How does a small protein grip a strand edge where backbone hydrogen-bonding groups lie among charged and hydrophobic side chains? That is the problem posed by this site on the winged helix-turn-helix transcription repressor HrcA DNA-binding domain-containing protein from Natrialbaceae.

Target sequence: MAEITLTTAQRRAVTALVNEYQSDESPVRAKTIAAELGLETESVRRQMGHLRELDLVEGVRGPKGGYRPTDIAYSVLGRQPDADPEPSVLARDFDRADAVVDEVRFTNVHHPDLCRAHLQFQQSLQEFDEGDTIAVGISLGTELLLAGVIDAIQPTDNVLIVDVARLETPGAGANGDGRNYSASPVDESTSADD

Starting minibinder, 81 residues: GVKEKYERLLRLLEENPELTKYAIRPYEELSPEEKKYFPFGYRDVTIRLRKDNSEEEKEILREIFEIIREMREEMRRKYGR

In silico complex, binder last:
């Protein structure tokens, strides 16, 4: 029932470590983490010490040493430990990107104006800005396209919050009619007269 | 309609706890404006995207996305732009 609960600062530190580690899977120096967090290196070393006590971080000795996240860190963050070689197609100006989405959370799931998609990424979010138009092919191949505008960026959880403009299933045509199967307006007896 | 789609979505979410999580927000906690759009309560739906999903799991996720899309489009026709 009770689990390890991270402070906001701790979660940010572990997120930064995971993002840096996942780039090339090499131990991450405290200096590198400090630069990302805007903290002094000594403060980061102290934080890493506390996170080691929680089994979220391991120290690696040697000239190429530093810190690496543990499996427990990935579980606490709800992230996956390996980079996916088949990235989601992610466009800012419709260029492809090598970013992978681990989870999609829809809030207000069927609200016409308030529905948001929270996209948790495996990579750093530094290249994204609020207000950017974004398109994501959800990792089931190209079978779902999510497109919209970045409403907020949450570095602590490595999440983009997107104001969803479109959800498409361009390859979902069971009829073999190509990509635009055009939702036939299925007659629905609406019980909306409540 | 939206009710039938919502009920279908709930069954898929409940049947597939390894792929999804969801949360209910009690109807009585909604504002009057929110109640207009959420007559059956509020849902946040989390979908885990894994590269090692089986083909059956991928089809389940596709169906969940399709229901969400259909519900949202129906609500946009009724209340949105």
């Amino acid at each position: 029932m009770a689990e390890i609960t991270l402070t906001t600062a701790q979660r940010r530190a572990v997120t930064a470590l995971v993002n840096e580690y996942q780039s090339d899977e090499s131990p991450v120096r405290a200096k590198t983490i400090a630069a990302e967090l805007g903290l002094e290196t000594e403060s980061v070393r102290r934080q890493m010490g506390h996170l080691r006590e929680l089994d979220l971080v391991e120290g690696v000795r040697g000239p190429k040493g530093g810190y690496r996240p543990t499996d427990i860190a990935y579980s606490v963050l709800g992230r996956q430990p390996d980079a996916d070689p088949e990235p989601s197609v992610l466009a800012r100006d419709f260029d492809r990107a090598d970013a992978v989405v681990d989870e999609v959370r829809f809030t207000n799931v069927h609200h016409p104006d308030l529905c948001r998609a929270h996209l948790q990424f495996q990579q750093s979010l530094q290249e994204f800005d609020e207000g950017d138009t974004i398109a994501v092919g959800i990792s089931l191949g190209t079978e779902l396209l999510l497109a919209g505008v970045i409403d907020a960026i949450q570095p602590t959880d490595n999440v983009l919050i997107v104001d969803v403009a479109r959800l498409e299933t361009p390859g979902a045509g069971a009829n073999g009619d190509g990509r635009n199967y055009s939702a036939s307006p299925v007659d629905e007896s609406t019980s909306a007269d409540d | 309609g939206v009710k039938e789609k919502y009920e279908r979505l709930l069954r898929l979410l409940e049947e597939n706890p390894e792929l999804t999580k969801y949360a209910i927000r009690p109807y009585e906690e909604l504002s009057p404006e929110e109640k207009k759009y959420f007559p059956f309560g509020y849902r946040d739906v989390t979908i885990r995207l894994r590269k090692d999903n089986s083909e059956e799991e991928k089809e389940i996720l596709r169906e969940i996305f399709e229901i969400i899309r259909e519900m949202r489009e129906e609500m946009r026709r009724k209340y949105g732009r």

The binder pairs its second strand with the target's edge and lays its third helix alongside. All structures and binding changes here are computed, not measured. Each step mutates the template, meaning the best design so far. Residues belong to the binder unless identified as the target's.

## Step 1: Y42S

Is predicted binding preserved, improved, or reduced following Y42S? Preserved. The loop tyrosine has no steady target contact, whereas serine hydrogen-bonds to target N108. The added bond brings no clear advantage, so the starting design remains the template.

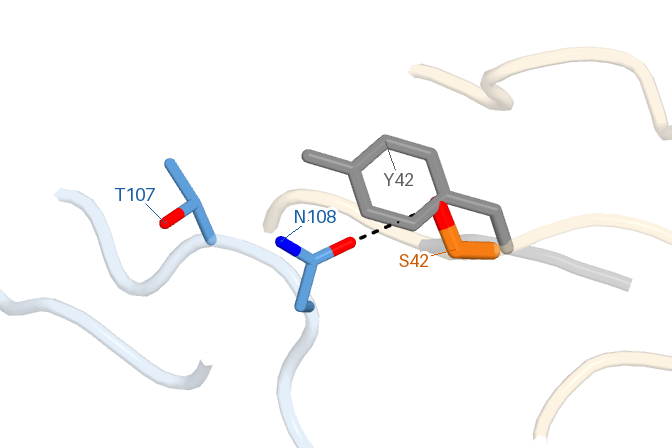
Y42S beside target T107 and N108, with the old side chain gray, the new one orange and target residues blue. Here and below, any dashes link polar atoms that lie close in one sampled model; the text counts only contacts that most of the models share.

## Step 2: I47Y+R76I

How does I47Y+R76I look for binding? Poor; modelled binding deteriorates. Strand residue 47 still pairs with target V104 and rests against target F106. On helix 3, isoleucine cannot replace arginine's hydrogen bond to the target P112 backbone, and R43 also loses its backbone bond to target V109. Either mutation could be responsible, and neither is kept.

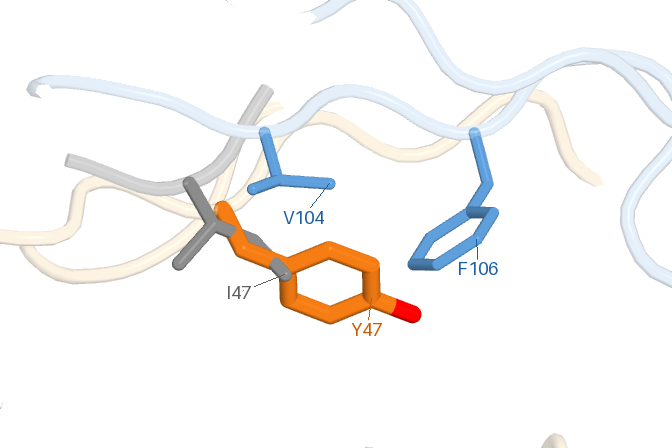
I47Y with target V104 and F106.

## Step 3: D44E+R69L

Would D44E+R69L make the binder better? Probably not; the prediction looks worse. Strand residue 44 keeps its salt bridge to target R105 but loses its hydrogen bond to the target N108 backbone, while R43 and R76 also lose hydrogen bonds. Helix residue 69 still meets target L167. Glutamate may be too long here, though the pair prevents assigning blame.

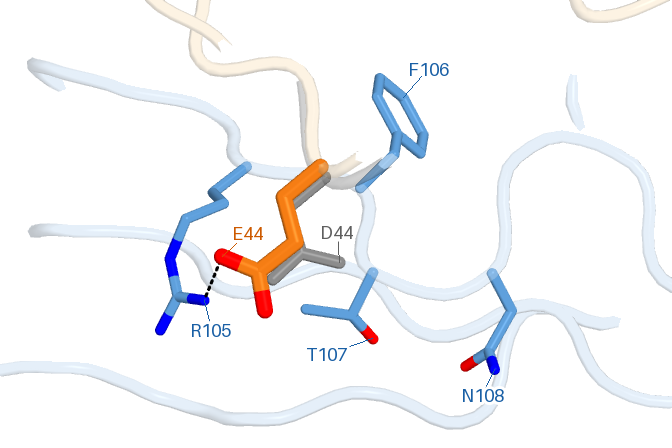
D44E along target R105 through N108.

## Step 4: E66R

Does E66R compromise binding? No, predicted binding is intact. On helix 3, glutamate's hydrogen bonds to target T169 and Y181 give way to a glancing contact with the threonine. R69 picks up a bond to target T169, which may compensate. The template stays.

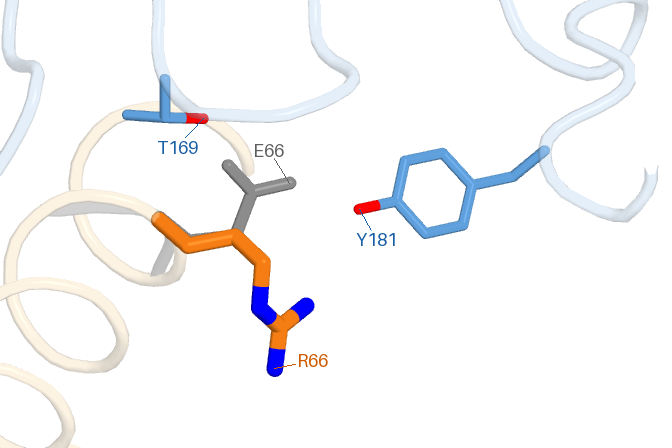
E66R near target T169 and Y181.

## Step 5: L61I

Is L61I predicted to improve on the template? No, it is roughly equal. Leucine has no steady target contact at this helix 3 position, and isoleucine only grazes target L144, so reshaping the side chain seems to matter little.

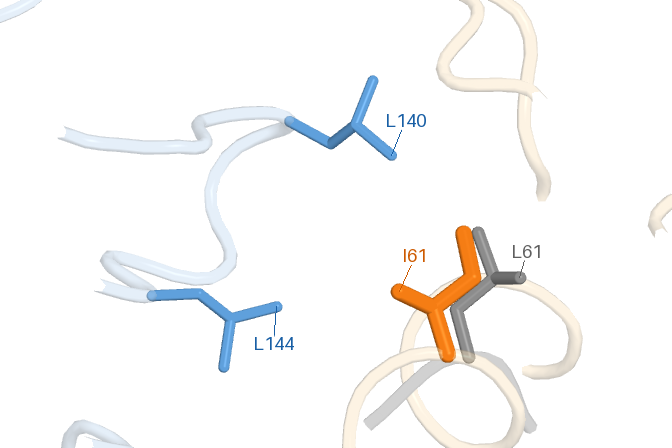
L61I near target L140 and L144.

## Step 6: R43L

How should R43L rank against the template? Above it in predicted binding. Both residues make the strand's backbone hydrogen bond with target V109, but leucine also packs against that valine. A hydrophobic neighbor plausibly suits it better and shields the pairing from water. Elsewhere, K51 gains a salt bridge to target D84 and F65 reaches target L140, although R76 loses its hydrogen bond. R43L enters the template.

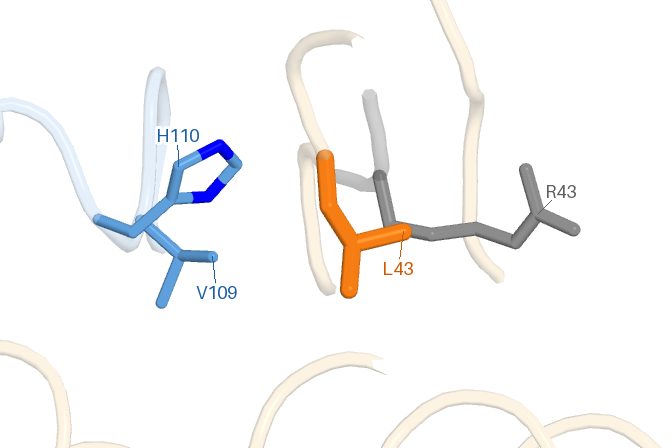
R43L beside target V109 and H110.

## Step 7: E56Y

Is computed binding preserved, improved, or reduced following E56Y? Preserved. Neither side chain at this helix 3 position steadily engages the target, so the ring apparently has nothing to offer. It is not carried forward.

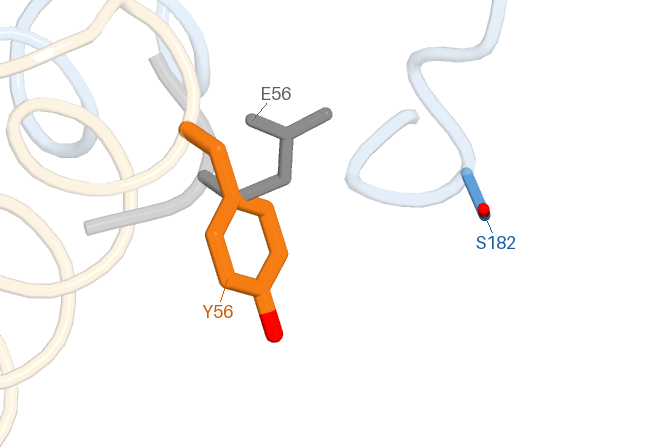
E56Y with target S182.

## Step 8: L43Q

How does L43Q look for binding? Poor; predicted binding weakens. Glutamine keeps the contacts with target V109 and even adds hydrogen bonds to target N108 and H110, while Y37 leaves target H111. Contacts alone do not explain the decline. Perhaps stripping water from a polar amide costs more than the bonds repay. Leucine stays.

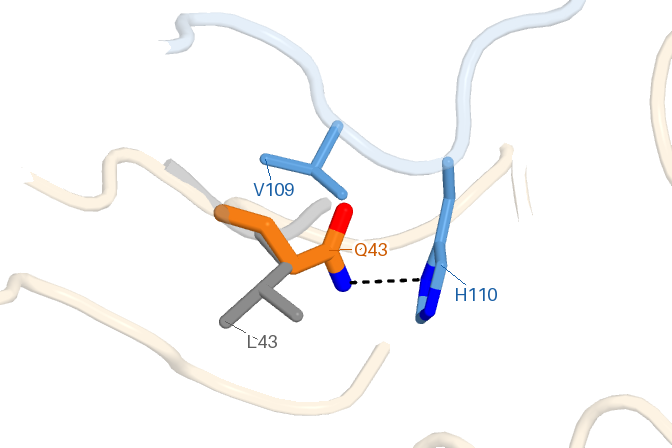
L43Q beside target V109 and H110.

## Step 9: Y42F+D44T

Would Y42F+D44T make the binder better? Probably not; it models worse. In the current template, Y42 lies against target N108, H110 and H111, whereas phenylalanine meets target T107 and N108. Threonine at 44 still touches target R105 but gives up the salt bridge and the hydrogen bond to the target N108 backbone. Losing aspartate's chemistry is a plausible cause, though it is not isolated.

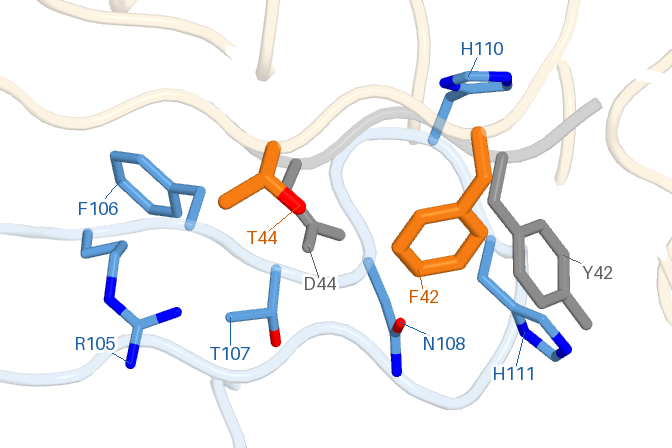
Y42F+D44T with target R105 through N108, H110 and H111.

## Step 10: R48D+R69H

Does R48D+R69H compromise binding? Yes, according to the prediction. Strand residue R48 only brushes target D102 and E103, but aspartate brings a negative charge near those acids and may be repelled. Histidine at 69 retains contact with target L167. The K51 salt bridge and the contacts of L61 and F65 with target L140 also disappear, leaving the cause uncertain.

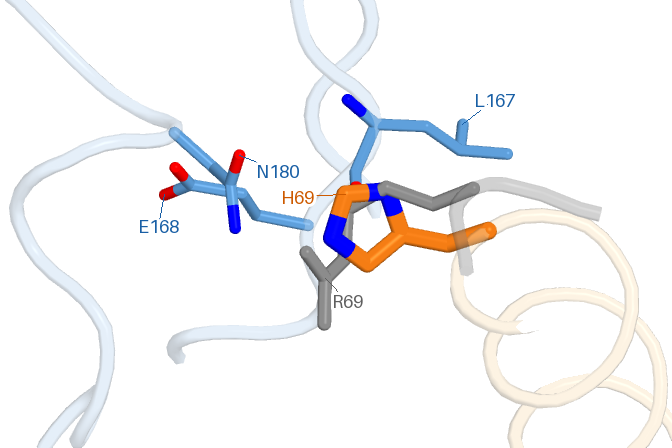
R69H near target L167, E168 and N180.

## Step 11: I68V

Is I68V predicted to improve on the template? No, the two are about equal. The smaller valine still reaches from helix 3 to target F106 and V109, suggesting that this hydrophobic patch tolerates a little trimming. The template keeps isoleucine.

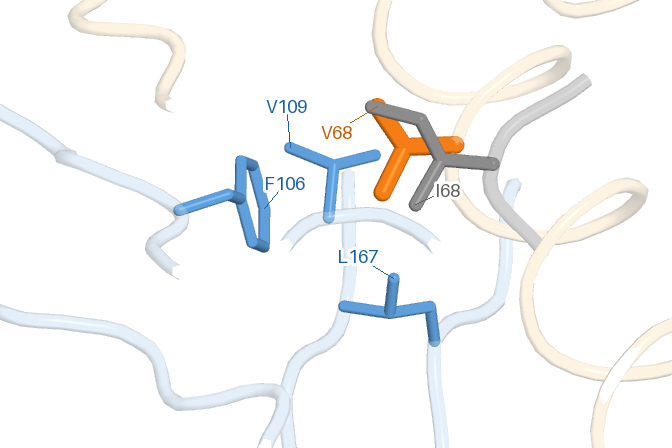
I68V with target F106, V109 and L167.

## Step 12: R11K

Where should R11K rank against the template? Level with it in modelled binding. This helix 1 position keeps its positive charge and has no steady target contact either way. Contacts shift elsewhere without evident net effect.

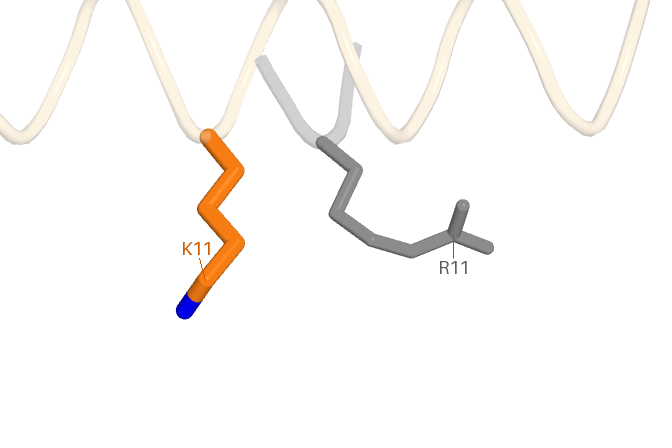
R11K, with no target residue close enough to draw.

## Step 13: F38H+R69V

Is predicted binding preserved, improved, or reduced following F38H+R69V? Preserved. Loop residue 38 stays against target H111 and adds a hydrogen bond to target N108. Valine at 69 keeps contact with target L167 and also meets target E168. Arginine seems dispensable there, at least in this combination, but the template is unchanged.

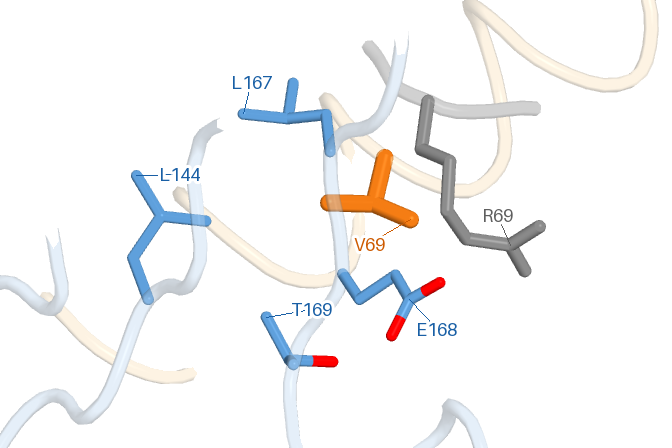
R69V with target L144, L167, E168 and T169.

## Step 14: Y42P+E66R

How does Y42P+E66R look for binding? Promising: predicted binding improves. Proline trades tyrosine's packing against target N108, H110 and H111 for faint contact with the first two, and residue 66 loses its hydrogen bond to target T169. The gains lie elsewhere: the L49 backbone bonds to target Q80, R62 bonds to the target G141 backbone, and L61 meets target T142.

Proline may stiffen the loop leading into the pairing strand. E66R alone is neutral in step 4, but on a different template, so the credit belongs to the pair. Both mutations are carried forward.

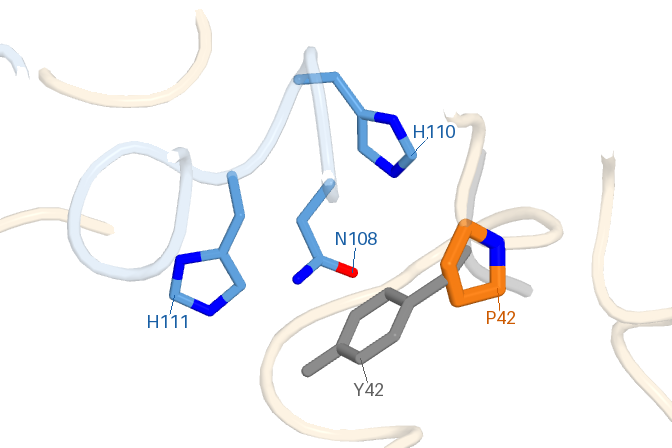
Y42P beside target N108, H110 and H111.

## Step 15: R50F+R62Q

Would R50F+R62Q make the binder better? Probably not; the prediction is far worse. In the template, loop residue R50 rests against target Q80, while R62 on helix 3 engages target G141 and T142. The variant cannot be placed reliably on the target, so its contacts are unknown. Removing two positive charges near an acidic surface might contribute.

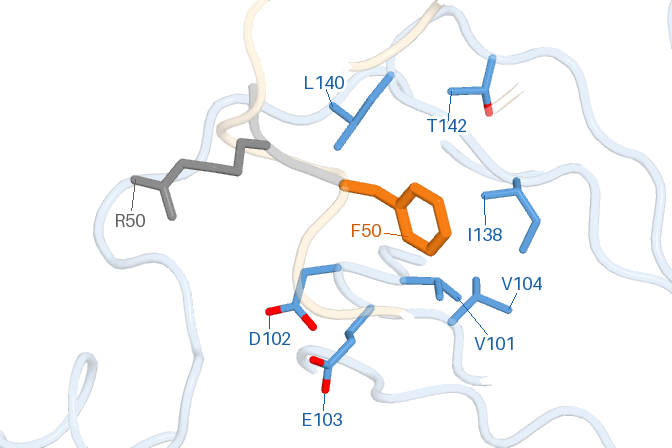
R50F laid onto the template's pose, near target V101 through V104, I138, L140 and T142.

## Step 16: L49Y

Does L49Y compromise binding? Yes, modelled binding suffers. On the pairing strand, leucine nestles against target V101, D102 and I138. Tyrosine keeps the backbone pairing with target D102 and touches target S139, but loses both hydrophobic partners and the bond to target Q80. The larger, more polar side chain probably fits this spot poorly.

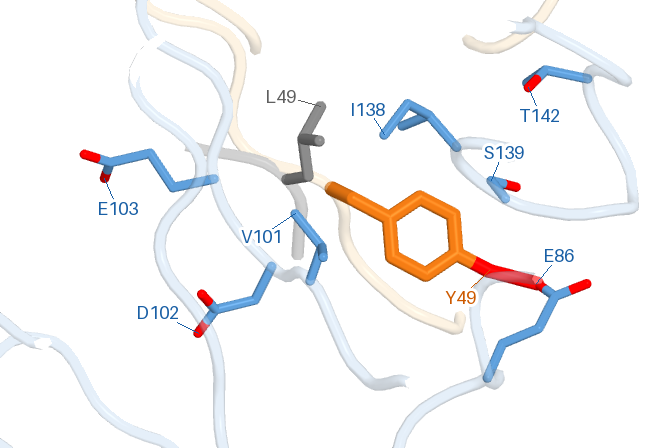
L49Y among target V101, D102, I138 and S139.

## Step 17: R48K

Is R48K predicted to improve on the template? No, it is roughly equal. Like arginine, lysine only skims target D102 and E103, and keeping the positive charge may be enough. The template stays.

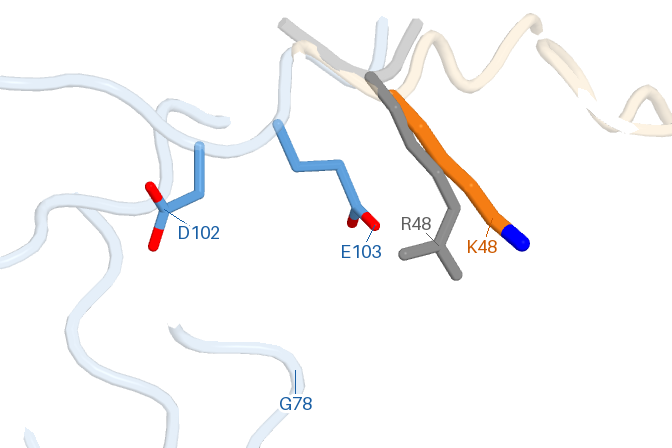
R48K near target G78, D102 and E103.

## What the target asks for

The best design carries Y42P+R43L+E66R. It is predicted to bind far better than the start, with a confidently modelled interface.

Final sequence: GVKEKYERLLRLLEENPELTKYAIRPYEELSPEEKKYFPFGPLDVTIRLRKDNSEEEKEILREIFRIIREMREEMRRKYGR

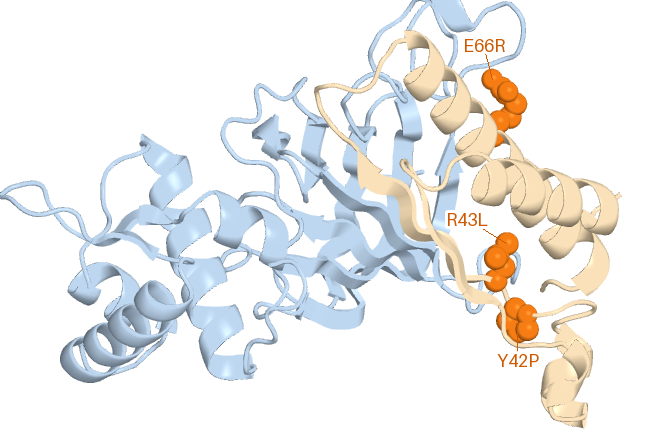
The final complex, with the target pale blue, the binder pale orange and side chains that differ from the start as orange spheres.

The predictions favor a strand that pairs with the target through the backbones of residues 43, 45, 47 and 49, each bearing an aliphatic side chain. The clearest evidence is for leucine at 43, beside target V109, and at 49, against target V101 and I138. On helix 3, F65 and I68 cover target F106, with valine tolerated at 68.

Paired mutations give more tentative support to proline at 42 together with arginine at 66, aspartate at 44 facing target R105, a positive residue at 48, and the arginines at 50 and 62. The predictions disfavor arginine or glutamine at 43, tyrosine at 49, and the combination I47Y+R76I. Extra hydrogen bonds alone are a poor guide here, and should not be bought at the expense of the strand's aliphatic side chains.